Mutating a minibinder against a YokE-like PH domain-containing protein

The target is a YokE-like PH domain-containing protein from Bacilli.

Target sequence: MDREDIILKLKEYISVKENRVVEKETPISNISFALMRDRLVGKGRILEENLNIPYYIIDVKSGFLNKNSAIVFIKWNIDKLEIYAYANEGLINQHTADEVVEYLVEKIINPV

Starting binder: SIEAELAELRRQIMLLKILEKETEALLRARGKPGKINGGDPFLRKIRKTLREAQEKYEAVKRRQ

Predicted complex (target, then binder):
Amino acid sequence: MDREDIILKLKEYISVKENRVVEKETPISNISFALMRDRLVGKGRILEENLNIPYYIIDVKSGFLNKNSAIVFIKWNIDKLEIYAYANEGLINQHTADEVVEYLVEKIINPV
Amino acid sequence: SIEAELAELRRQIMLLKILEKETEALLRARGKPGKINGGDPFLRKIRKTLREAQEKYEAVKRRQ
Repeated sequence: MDREDIILKLKEYISVKENRVVEKETPISNISFALMRDRLVGKGRILEENLNIPYYIIDVKSGFLNKNSAIVFIKWNIDKLEIYAYANEGLINQHTADEVVEYLVEKIINPV
Repeated sequence: SIEAELAELRRQIMLLKILEKETEALLRARGKPGKINGGDPFLRKIRKTLREAQEKYEAVKRRQ
């Protein structure tokens, strides 16, 4: 899957402005695809599990009364995660997608 | 090409077998070994996906 395919996957769940998609690549060590799923449970709602590529798509609620939603695509590749996220920011950019990505990465890597 | 498709299917099958073993290990670690035999929806999805990939591999191989 390339970037264009991933943006199409995000568009299945949220209206996306492509220049506002947050992209992050994070190294990992000794974190399996199954363990990652276990660490994501309770952090958001898993919308899609693709076991062949592999990746997860997860809906993370944040902000006031959990009314803001970020859609996060996470591709697992043995030694790294490739993460693409989008959140509706309205007219004022609140960096919601950036903050959600940092939160999820922390919970995957340091689940305390 | 057929060879590229077979190589990708072998990669997928290898990863799915690893995922199956790791999910079984997680279930044991959580005190749920009885779910290894069919009570866990995620493990069931892994095993179904693995069977489908193996079947597709054999079907593509027959096209050679």

All structures and outcomes here are computed predictions, with no affinity measurements behind them.

Step 1. With the starting binder as the reference, what does R11->T/R30->N/I46->Y do?

Prediction: The effect is negative, and no reliable pose emerges. In the reference, R11 hydrogen-bonds to the backbone of target N52, R30 forms a salt bridge with target D38, and I46 rests on target L51. Shortening both arginines could cost those polar links, though no single mutation can be blamed.

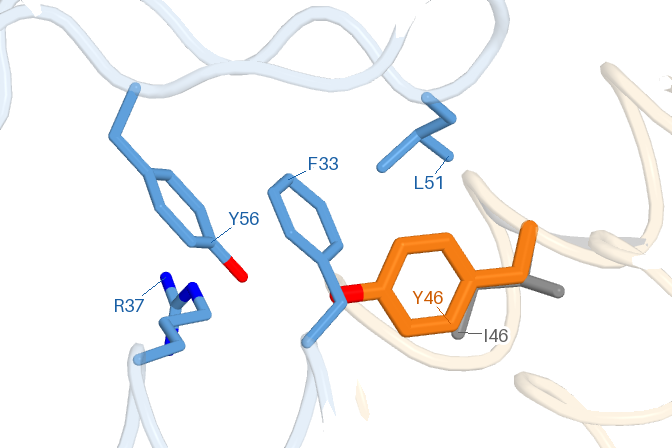
I46->Y overlaid on the reference pose near F33, R37, L51 and Y56, with the old side chain gray, the new one orange and target residues blue. These views use one predicted model apiece and draw its polar contacts as dashes; the description keeps to bonds found in a majority of the models.

Step 2. What about E22->G, in the binder's first helix?

Prediction: This has a negative effect, leaving the pose uncertain. E22 lies against target S32 and hydrogen-bonds to it. Glycine has no side chain to do either, which may matter in this background.

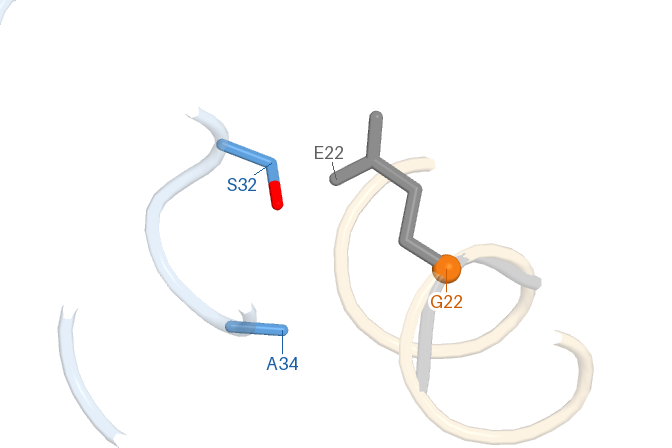
E22->G overlaid on the reference pose beside target S32 and A34.

Step 3. How does Q12->H/K45->Y fare?

Prediction: The result is negative, with no dependable pose. Q12 touches target N52, while K45 leans on target L51 and engages target E49 through a salt bridge and a backbone hydrogen bond. Tyrosine cannot supply that charge, though histidine may also contribute.

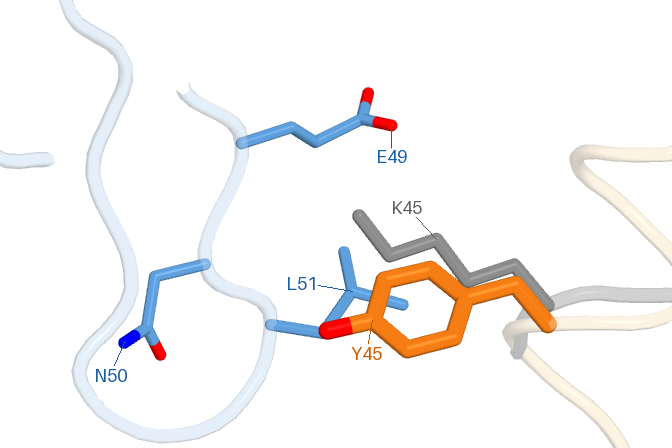
K45->Y with target E49, N50 and L51.

Step 4. What follows from L19->M/E22->G/G34->D?

Prediction: The effect is strongly positive, and this becomes the reference. L19 touched target F33 and A34; M19 reaches F33, L51, P54 and W76, a hydrophobic cluster that plausibly suits a long, flexible side chain. G22 only grazes target S32, and position 34, in the second helix, makes no steady contact before or after.

Binder L15 and I18 now meet target I78, R11 bonds to the backbone of target I53, and K45 loses its backbone hydrogen bond. Methionine is an appealing explanation, but the gain belongs to the whole set, which includes a mutation that was unfavorable alone.

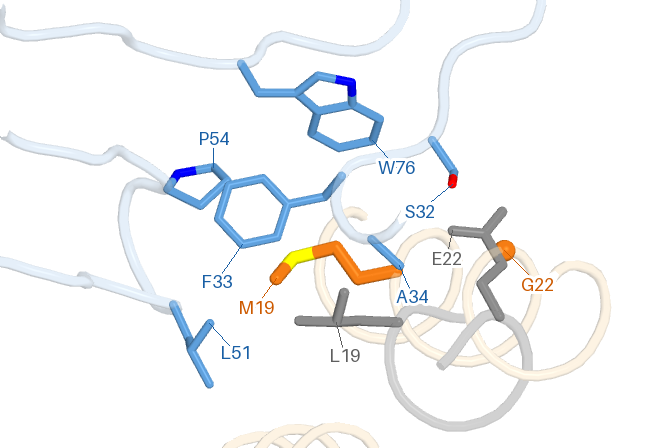
L19->M and E22->G with target S32, F33, A34, L51, P54 and W76.

Step 5. How does the design respond to L15->I/L16->F/M19->I?

Prediction: A large negative effect follows, and the pose becomes unreliable. L15 covers target I78, L16 covers target L51, and M19 sits in the cluster. All three replacements are hydrophobic, so shape probably matters: isoleucine branches near the backbone, and phenylalanine is bulkier than leucine.

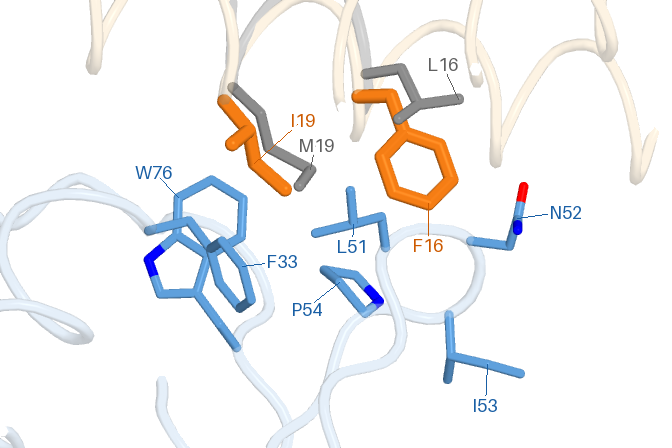
M19->I and L16->F overlaid on the reference pose near target F33, L51, N52, P54 and W76.

Step 6. What does V60->A, in the third helix, do?

Prediction: Its effect is positive, and it is carried into the reference. Neither side chain touches the target steadily, so contacts do not explain the gain. Alanine's greater preference for helices is one possibility.

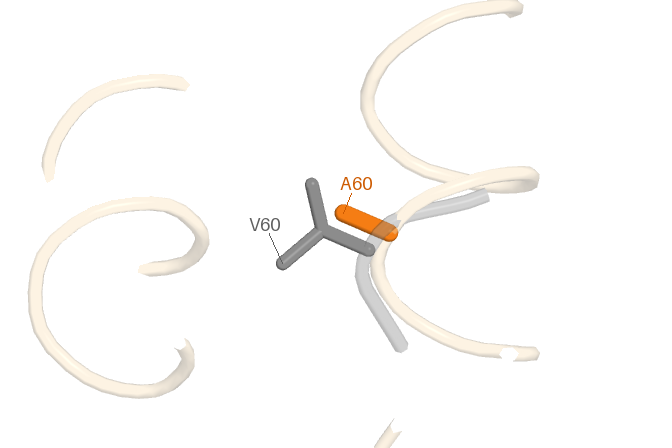
V60->A, with no target residue close enough to draw.

Step 7. What comes of Q12->F/L26->R?

Prediction: The outcome is strongly negative, without a trustworthy pose. Q12 lies against target N52, and L26 against A34 and L35 on a target helix. A nonpolar ring beside asparagine or a charge on that hydrophobic patch could each be a mismatch.

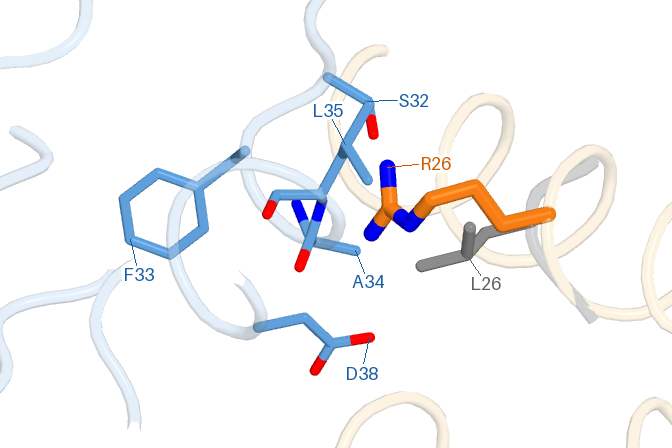
L26->R overlaid on the reference pose near target S32, F33, A34, L35 and D38.

Step 8. How does M19->D perform?

Prediction: The effect is large and negative. D19 keeps target F33 and hydrogen-bonds to the backbone of target A34, but gives up L51, P54 and W76. Binder F42 also loses target F33. The new hydrogen bond apparently cannot make up for a short, charged group replacing the hydrophobic packing.

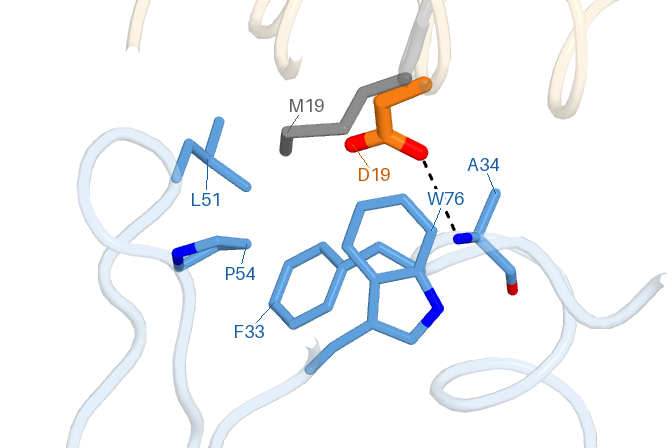
M19->D with target F33, A34, L51, P54 and W76.

Step 9. What happens with G22->P/I46->Y?

Prediction: This pair is strongly negative, and no pose is well supported. G22 and I46 only brush target S32 and L51, respectively, so lost contacts explain little. Proline may distort the first helix, or tyrosine may crowd the interface.

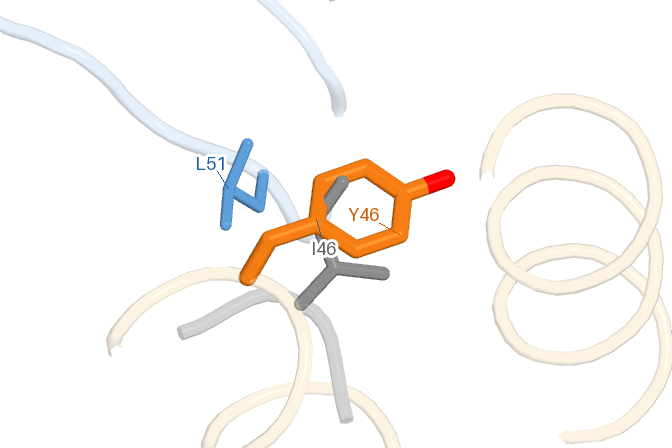
I46->Y beside target L51.

Step 10. Where does T23->L lead?

Prediction: It brings a large negative effect and an uncertain pose. T23 sits against target A34. Leucine is more hydrophobic but also larger, and there may be no room for it so close to the target helix.

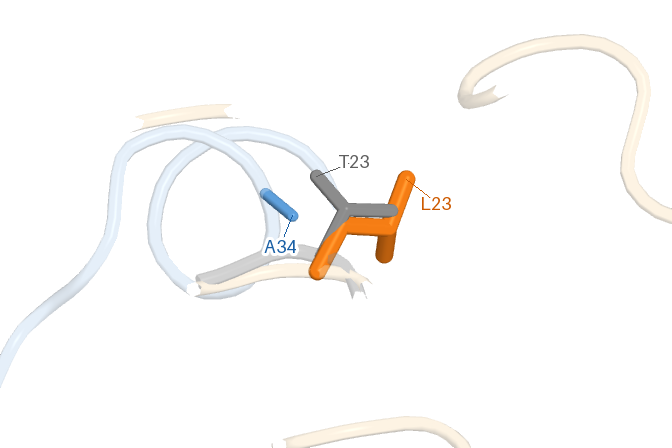
T23->L overlaid on the reference pose beside target A34.

Step 11. What is the effect of L16->S?

Prediction: It is strongly negative, with no reliable pose. L16 packs against L51 in a target loop. Small, polar serine probably cannot cover that leucine, and this lone mutation points to position 16 as important.

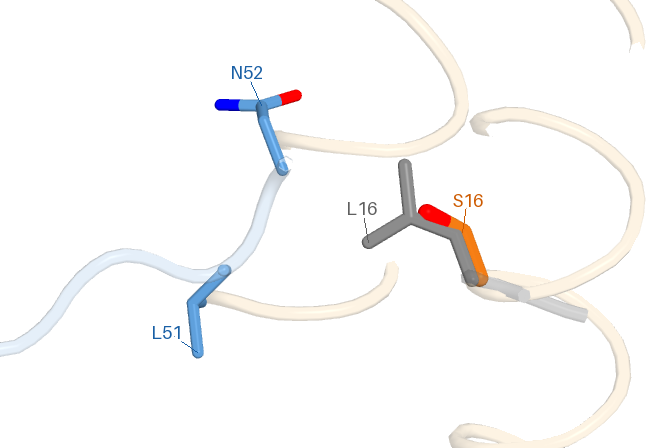
L16->S overlaid on the reference pose near target L51 and N52.

Step 12. How does G22->S/R30->K compare with the reference?

Prediction: The effect is positive, and both mutations are kept. S22, like glycine, hardly reaches target S32, and K30 preserves the salt bridge to target D38. Binder Q12 gains a hydrogen bond to target N52. Serine may steady the helix better than glycine, though this step cannot separate the two mutations.

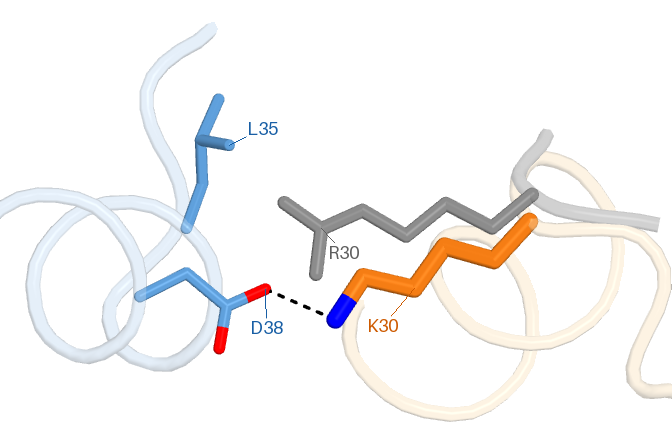
R30->K with target L35 and D38.

Step 13. What does Q12->Y/M19->L/T49->Y do?

Prediction: Together they have a large negative effect, leaving the pose in doubt. The mutations replace Q12, bonded to target N52, shorten residue 19 in the hydrophobic cluster, and put a bulky ring where T49 meets target L51. Any of these could be responsible.

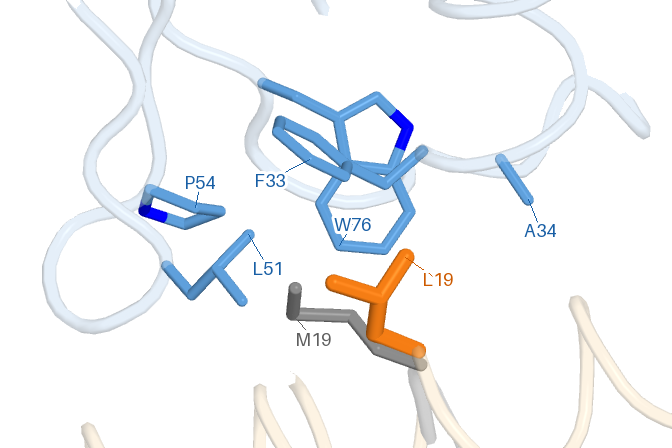
M19->L overlaid on the reference pose near target F33, A34, L51, P54 and W76.

Step 14. What results from L15->Q/S22->T?

Prediction: The result is strongly negative, and the binder takes a different pose. Q15 bonds to the backbone of target L51, whereas L15 covered target I78. T22 moves from the edge of target S32 to lie against N52 and bond to its backbone. These bonds belong to another arrangement, perhaps adopted because a hydrophobic anchor is gone.

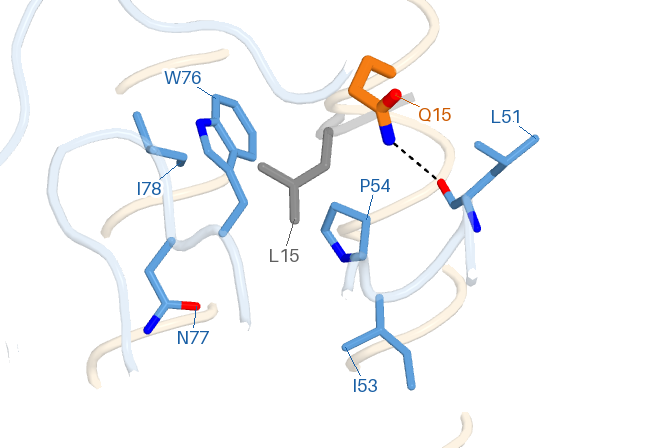
L15->Q with target L51, I53, P54, W76, N77 and I78.

Step 15. How does F42->Q fare?

Prediction: The effect is strongly negative, and no dependable pose remains. From the third helix, F42 contacts target F33, A34, R37 and L51, spanning a helix and a loop. Glutamine lacks the broad, nonpolar face that seems to fill this space.

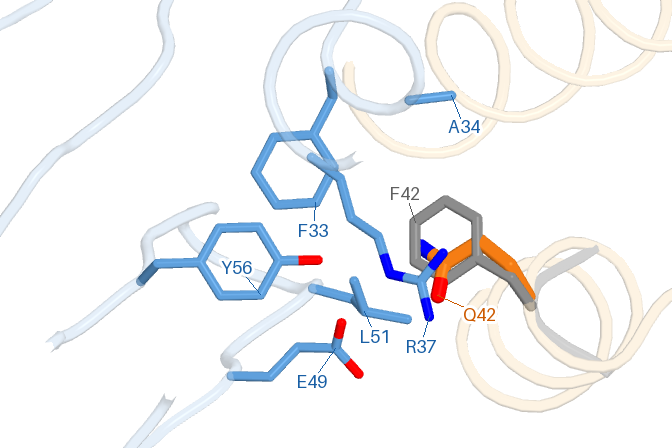
F42->Q overlaid on the reference pose near target F33, A34, R37, E49, L51 and Y56.

Step 16. What does K30->R change?

Prediction: The effect is essentially neutral, so the reference retains K30. Both residues form the salt bridge with target D38. Since this variant keeps S22 and restores arginine, it suggests that the gain in step 12 came mainly from serine.

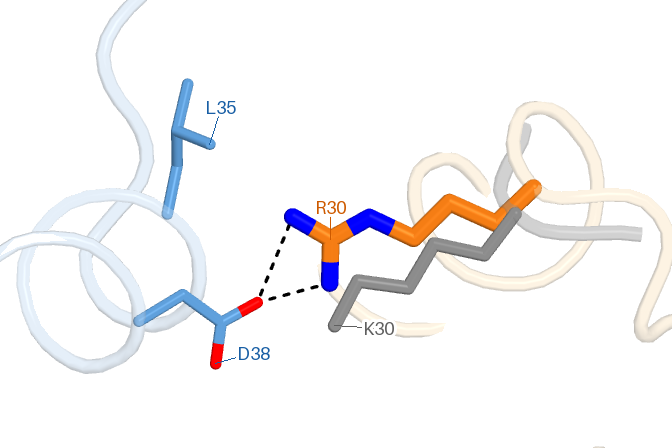
K30->R with target L35 and D38.

Step 17. What comes of L26->M/K45->L?

Prediction: A large negative effect results. M26 holds target A34 but loses L35, while L45 stays on target L51 but cannot form the salt bridge to target E49. Binder Q12 also loses its hydrogen bond to target N52. Lost packing and lost charge pairing may both contribute.

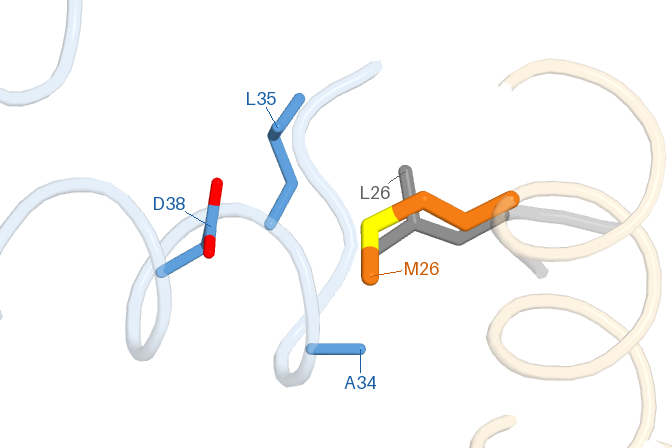
L26->M with target A34, L35 and D38.

The best design overall is the reference from step 12. It differs from the start by L19->M/E22->S/R30->K/G34->D/V60->A and is predicted to be far better, with a confidently modelled interface.

Final binder: SIEAELAELRRQIMLLKIMEKSTEALLRAKGKPDKINGGDPFLRKIRKTLREAQEKYEAAKRRQ

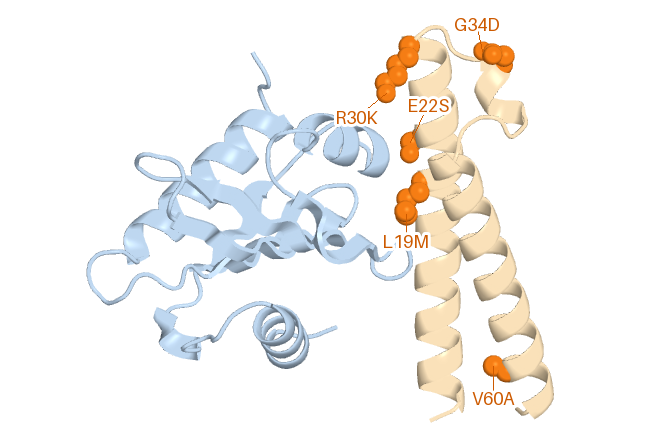
The final complex, with the target pale blue, the binder pale orange and side chains that differ from the start as orange spheres.

What does this target want from a binder? The predictions favor well-fitted hydrophobic side chains: methionine at 19 against target F33, L51, P54 and W76, leucine at 16 on target L51, and phenylalanine at 42 between the target helix and L51. Lone polar replacements at each are strongly unfavorable. Binder L15 on target I78, L26 on target A34 and L35, and T49 on target L51 extend this surface, although they were only changed alongside other positions.

Around that core, the predictions favor lysine or arginine at 30 for target D38, compact threonine at 23, serine at 22 and, away from the interface, alanine at 60. The best design also keeps K45 for target E49, Q12 for target N52 and R11 for the backbone of target I53, with less direct evidence for each. The changes to avoid are polar groups in the hydrophobic core, extra bulk at 23 and, more tentatively, new aromatic rings at the interface or the loss of either salt bridge.